Designing a minibinder against PM0493

The target is the UPF0275 protein PM0493 from Pasteurella multocida: MKLVFSHVYDKSGNYIFPYCSPEESTIDYDSEEYVSRYITFHPNDVLEELYDESITNRFIGVDEIEALIDYENVKIGHWLYEEGCELEDYDPEETTYVVISRKELIYLLEKWDEFLAKPIIDPHYQEIIDTKEAYL

The starting binder, 78 residues long, is: MTDREIVNKRYRSAKRLARRTGNLIRVYAYVDGDAYFIRDVDPYDDDPYLDVDLDGVDAILFVFLRNGKIVDAQRVRL

Predicted starting complex, target first:
């Protein structure tokens, strides 16, 4: 999958937040949307848990974007611990999750940290990251 | 689906999520790559339609805030 790392500014030039987004987006949810939202808002220190191969089943997300380590994979979605729960305005299309390889997620988070460490010189600067690069 | 139907579906979805999590929604519209602030939305507001002119809009951005901190974002490309 291809993701875009960028900085978001309003029309007045006020900085809003650093943003990971899909390179292409669809009307419905997709793997790239859930992964990009997790990359943007992930908890601190999740890489330490992902590097620890003895951790095979652990939640590494909080609040809006939940993530579960499942051996060599990570499940990312809304309300993972509430899967199958009934909500007042529940829409089945909004409660699904996506699966990314643990190796690919590590690569993305490393690239995200590198991106955030760069000083902002050009407010339009972007990086395109392809998860296939994790295997090179 | 039309752009209006897409935006309204995603707006209802965003409000449903924000009610679940206790968040405020801040709405921006992208025109020619620039993000224009539209409004803050109380997720408990009962209007299922986002009143924004979509002419020339490239995307809608929903930013989710809790205690003044951005905790989630969704961009809807049109």
């Amino acid at each position: 999958m291809k993701l875009v790392f960028s900085h978001v500014y309003d029309k007045s030039g006020n900085y809003i937040f650093p943003y990971c987004s899909p390179e292409e987006s669809t009307i419905d949810y997709d793997s790239e949307e859930y992964v990009s939202r997790y990359i943007t808002f992930h908890p601190n220190d999740v890489l330490e848990e992902l590097y620890d191969e003895s951790i095979t089943n652990r939640f590494i997300g909080v609040d809006e974007i939940e993530a579960l380590i499942d051996y060599e994979n990570v499940k990312i979605g809304h309300w993972l611990y509430e899967e199958g729960c009934e909500l007042e305005d529940y829409d089945p299309e909004e409660t699904t999750y996506v699966v990314i390889s643990r190796k690919e997620l590590i690569y993305l988070l490393e690239k995200w940290d590198e991106f955030l460490a760069k000083p902002i010189i050009d407010p339009h600067y972007q990086e395109i990251i392809d998860t296939k690069e994790a295997y090179l | 689906m039309t752009d209006r139907e897409i935006v309204n579906k995603r707006y209802r979805s965003a409000k449903r999520l924000a009610r679940r999590t206790g968040n405020l929604i801040r709405v921006y519209a992208y025109v020619d790559g620039d993000a224009y602030f539209i409004r803050d939305v109380d997720p408990y507001d009962d209007d299922p339609y986002l009143d924004v002119d979509l002419d020339g809009v490239d995307a809608i951005l929903f930013v989710f805030l809790r205690n003044g901190k951005i905790v989630d974002a969704q961009r809807v490309r049109l």

The site combines a hydrophobic patch (target I16, F17, Y19 and F41) with many acidic residues, including D30, E33, E64, D89 and E94, and the basic K11 and R37. The binder meets it with its first helix and its strands. All structures and outcomes here come from computation, and none has been checked by experiment. Each candidate is built from, and compared with, the best design so far, called the parent sequence.

1. We begin with Y36->D in the binder's second strand, where the tyrosine packs against target K11. The replacement is predicted to strengthen binding and is carried forward. Aspartate keeps that contact and adds a salt bridge, so the lysine probably favors a partner of opposite charge.

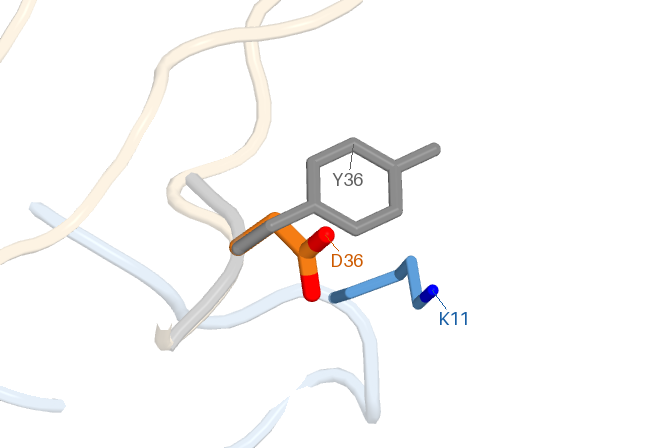
Y36->D beside target K11, with the old side chain gray, the new one orange and target residues blue. Each close-up shows one of several predicted models, with close polar atoms joined by dashes; the text goes by what most predictions agree on, which may be fewer bonds.

2. Next come S13->G and Y28->E. The helical serine hydrogen-bonds to target Y29 and E94, and the first-strand tyrosine packs on target I16. Predicted affinity is far lower, so the parent sequence stays. Both new residues hardly reach those partners. Lost contacts could explain this, as could glycine loosening the helix.

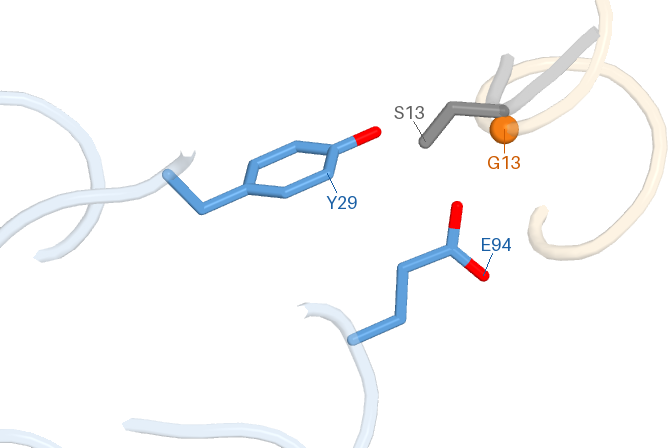
S13->G with target Y29 and E94.

3. L61->F changes a third-strand leucine that rests on target Y19. This candidate falls far behind in the prediction and is dropped. Phenylalanine still touches Y19, but binder R75 loses its hydrogen bond to target S21, and binder R77 leaves target S25. The larger ring may push the neighboring strand out of place.

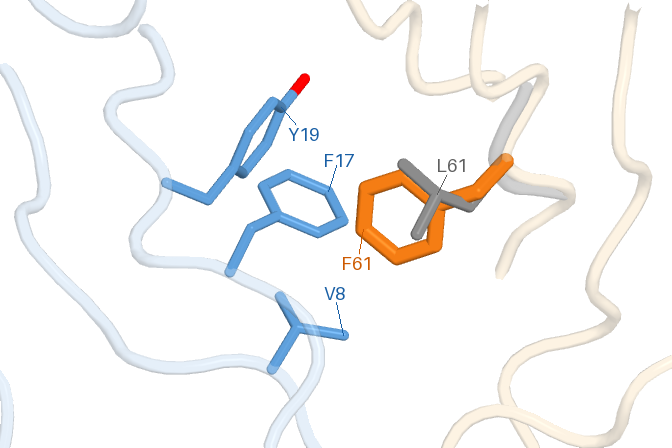
L61->F with target V8, F17 and Y19.

4. Back in the helix, L17->E replaces a leucine lying against target H78. Predicted affinity is essentially unchanged, and the leucine stays. Glutamate forms a salt bridge with target R37, which perhaps just repays the lost packing.

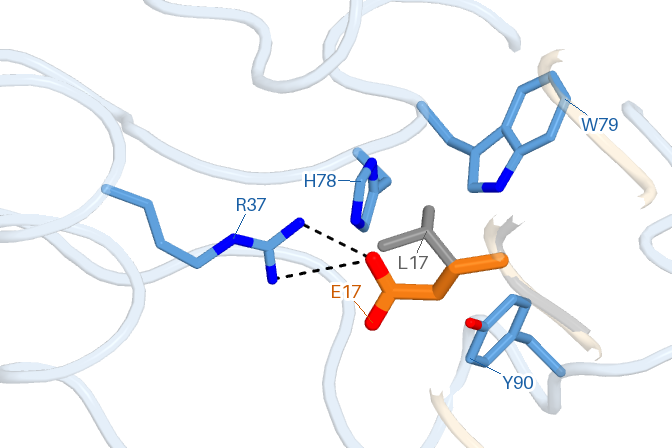
L17->E with target R37, H78 and W79.

5. I70->W, V71->I and R77->T all sit in the fourth strand, where the old residues touch target F17 and F41, E64, and S25, respectively. Together they are predicted to weaken binding greatly and are discarded. Isoleucine keeps E64 and threonine hydrogen-bonds to S25, but tryptophan trades F41 for target I16. Binder A35 also loses its backbone bond to target K11. Tryptophan's bulk is a plausible cause, though it is not isolated.

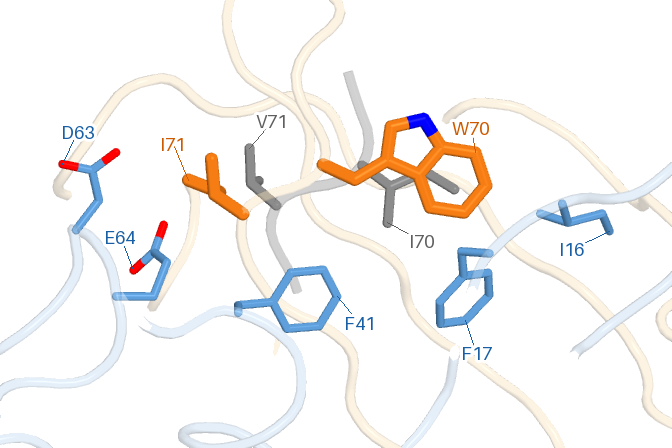
I70->W and V71->I with target I16, F17, F41 and E64.

6. This candidate combines M1->I, R20->K and L61->F. The methionine has no stable partner, the helical arginine packs on target W79 and L87, and the leucine on target Y19. We expect a much weaker binder, and the parent sequence stands. Isoleucine only grazes target I27, while lysine forms salt bridges with target E66 and E82. Phenylalanine, again on Y19, was costly alone and may account for the loss.

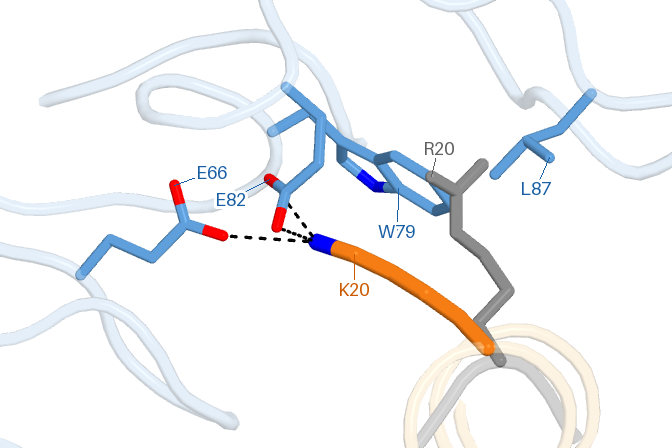
R20->K with target E66, W79, E82 and L87.

7. Now take D72->Q and A73->H in the fourth strand. The aspartate pairs with target R37 and touches E64, while the alanine sits against target F17 and F41. Predicted affinity drops steeply, and neither is kept. The complex has no reliable modelled arrangement, so we cannot read new contacts. Removing the charge or crowding the alanine's space could each be responsible.

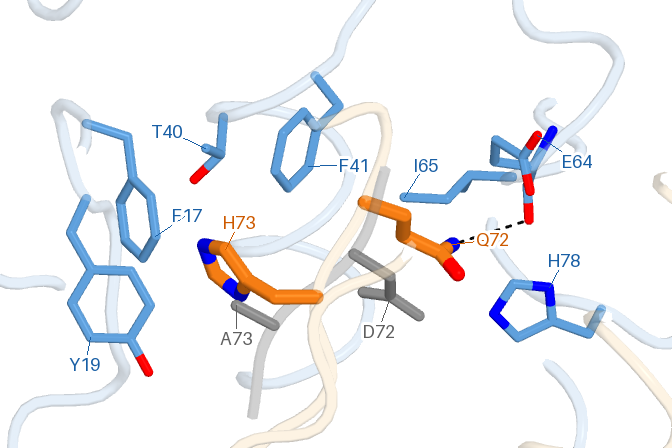
D72->Q and A73->H with target F17, F41 and E64.

8. R77->V shortens a residue near the binder's end that packs on target S25. The prediction comes out about level, leaving the parent sequence in place. Valine touches S25 too, suggesting that the charge matters little here.

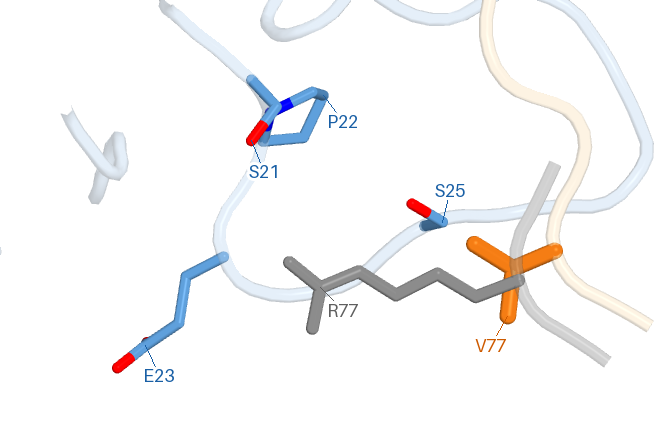
R77->V with target P22, E23 and S25.

9. With L17->Y, R20->Q and V71->I, we alter residues touching target H78, W79 and L87, and E64, respectively. The candidate comes out behind in the prediction and is set aside. Tyrosine reaches both H78 and E64, and isoleucine stays on E64, but glutamine only brushes target Y81 and L87. Binder D72 also loses contact with E64. Reduced packing at position 20 may contribute.

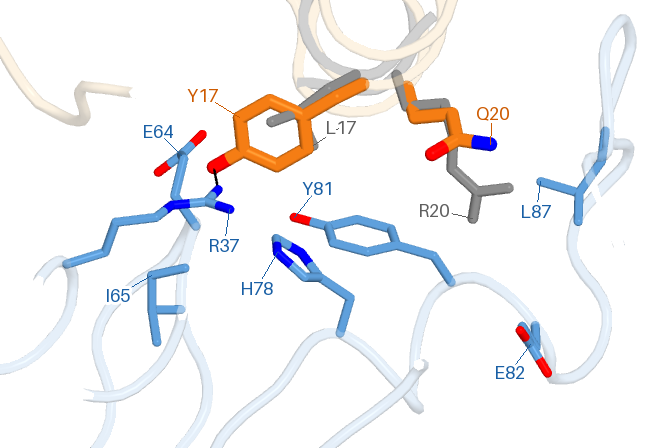
L17->Y and R20->Q with target E64, H78, Y81 and L87.

10. Here we have S13->R, L17->E and K69->V. The serine bonds to target Y29 and E94, the leucine touches target H78, and the fourth-strand lysine has no lasting contact. Predicted affinity is higher, and this becomes the parent sequence. Arginine forms salt bridges with target D30 and E94, despite lying near the like-charged target R37. Glutamate pairs with R37, and valine finds no steady partner. Since L17->E alone changed little, arginine is a likely contributor, perhaps with glutamate easing the repulsion.

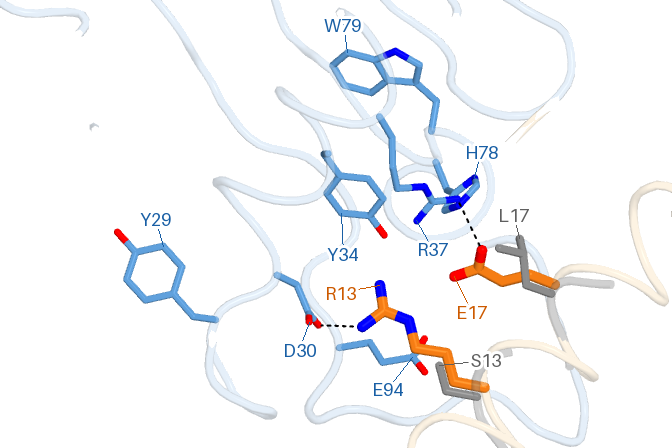
S13->R and L17->E with target D30, R37, H78 and E94.

11. The next pair is A35->Y and D72->P. The second-strand alanine makes backbone hydrogen bonds with target Y9 and K11, and the aspartate pairs with target R37. The pair is predicted to weaken binding severely and is not retained. No trustworthy placement emerges. Tyrosine might obstruct the strand pairing, while proline removes a charge and tends to disrupt strands.

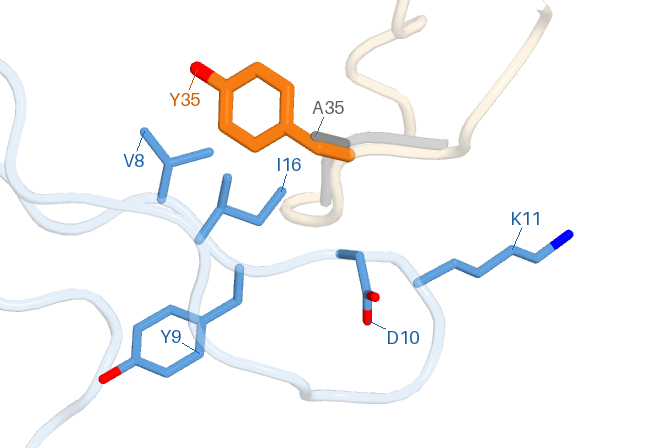
A35->Y laid onto the parent sequence's pose, with target Y9, D10 and K11.

12. Consider D34->L, Q74->S and R77->V. The second-strand aspartate skims target Y9, D10, K11 and H124, the glutamine packs on target R37, and the arginine bonds to the backbone of target P22 and E23. This is expected to be a stronger binder, and all three go forward. Leucine packs on K11, serine hydrogen-bonds to target E33, and valine touches target S25. Binder A73 gains a backbone bond to R37, although salt bridges to target D30 and E93 disappear. R77->V was neutral earlier, so closer packing through the other replacements may explain the gain.

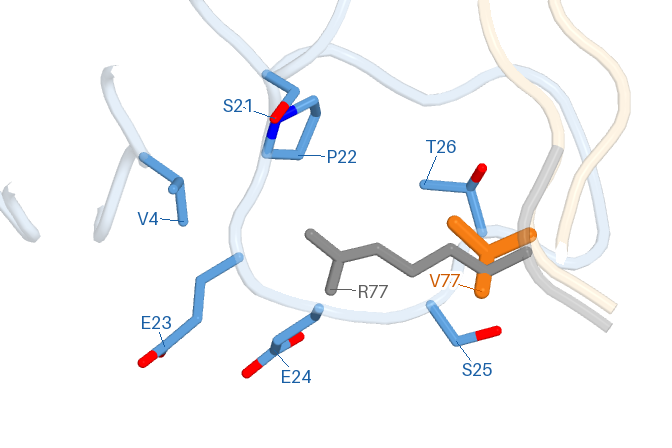
R77->V with target P22, E23, E24 and S25.

13. I38->V changes a second-strand residue with no steady target contact, and V63->L a third-strand residue on target F17. Predicted binding hardly moves, so neither is adopted. Leucine preserves the F17 contact, and the new valine remains unengaged.

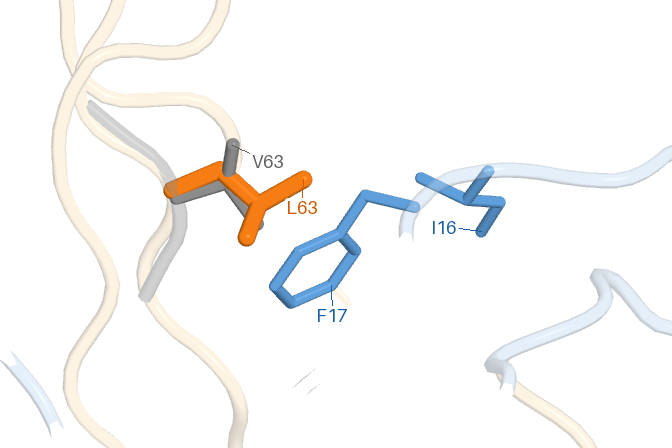
V63->L with target I16 and F17.

14. I38->V is now paired with the loop replacement N67->D, and neither old residue holds the target. The prediction is again about even, and the parent sequence remains. The new residues make no stable contacts either, which probably explains the indifference.

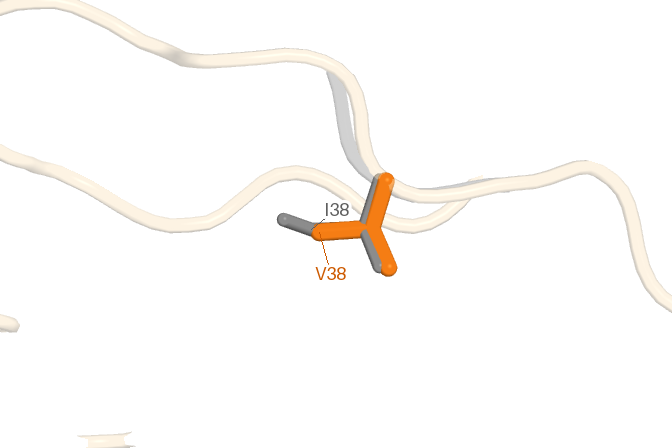
I38->V, with no target residue close enough to be drawn.

15. V63->L by itself enlarges the valine resting on target F17. Predicted affinity stays much the same, and valine is retained. Leucine touches the same ring, apparently fitting without adding anything useful.

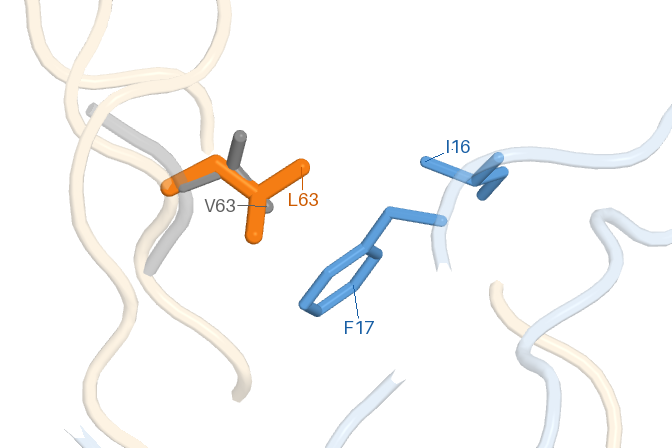
V63->L on its own, with target I16 and F17.

16. I6->K and R10->K lie in the helix. The isoleucine packs on target I27, while the arginine touches target Y29 and pairs with E33. The candidate comes out ahead in the prediction and is kept. Binder K6 has no steady contact, but K10 bridges both D30 and E33 on the target, and binder R13 regains D30. Better charge pairing is a reasonable explanation, though neither replacement is isolated.

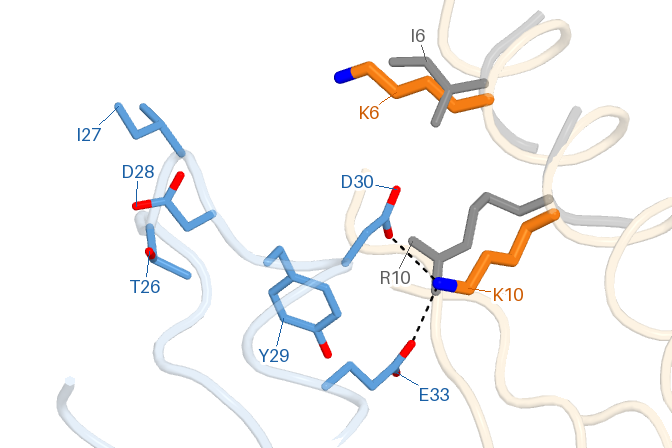
I6->K and R10->K with target I27, Y29, D30 and E33.

That candidate is the best overall, with a confidently modelled interface and far higher predicted affinity than the start. It carries I6->K, R10->K, S13->R, L17->E, D34->L, Y36->D, K69->V, Q74->S and R77->V.

The final sequence is: MTDREKVNKKYRRAKREARRTGNLIRVYAYVDGLADFIRDVDPYDDDPYLDVDLDGVDAILFVFLRNGVIVDASRVVL

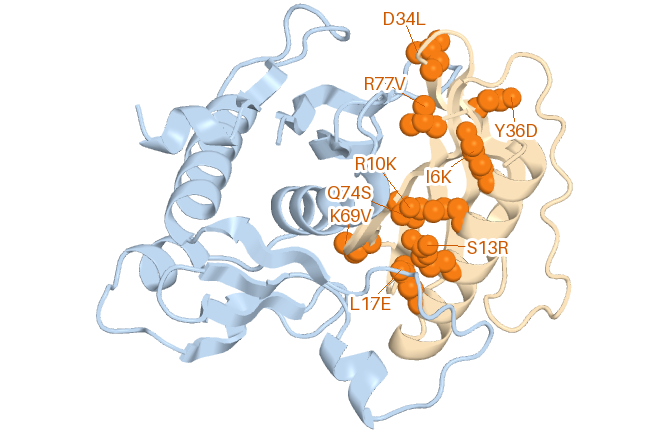
The final complex, with the target pale blue, the binder pale orange and side chains that differ from the start shown as orange spheres.

So what does this target want? The predictions favor a binder helix with basic residues at 10, 13, 16 and 20, facing target D30, E33, E94 and E66. They favor acidic residues at binder 17 and 72 toward target R37, and at 36 beside target K11, although that last salt bridge is absent from the final model.

On the target's hydrophobic patch, they favor compact nonpolar side chains (binder L61, V63, I70 and A73), with binder Y28 covering target I16. Binder L34 packs on target Y9 and K11, and A35 pairs with their backbone. Binder positions 38, 63, 67 and 77 tolerate the replacements tried.

The clearest thing to avoid is phenylalanine at binder 61. With less certainty, because they were only tried in combinations, the predictions also disfavor large rings at 35, 70 and 73, glycine at 13, glutamate at 28, glutamine at 20, and giving up the aspartate at 72.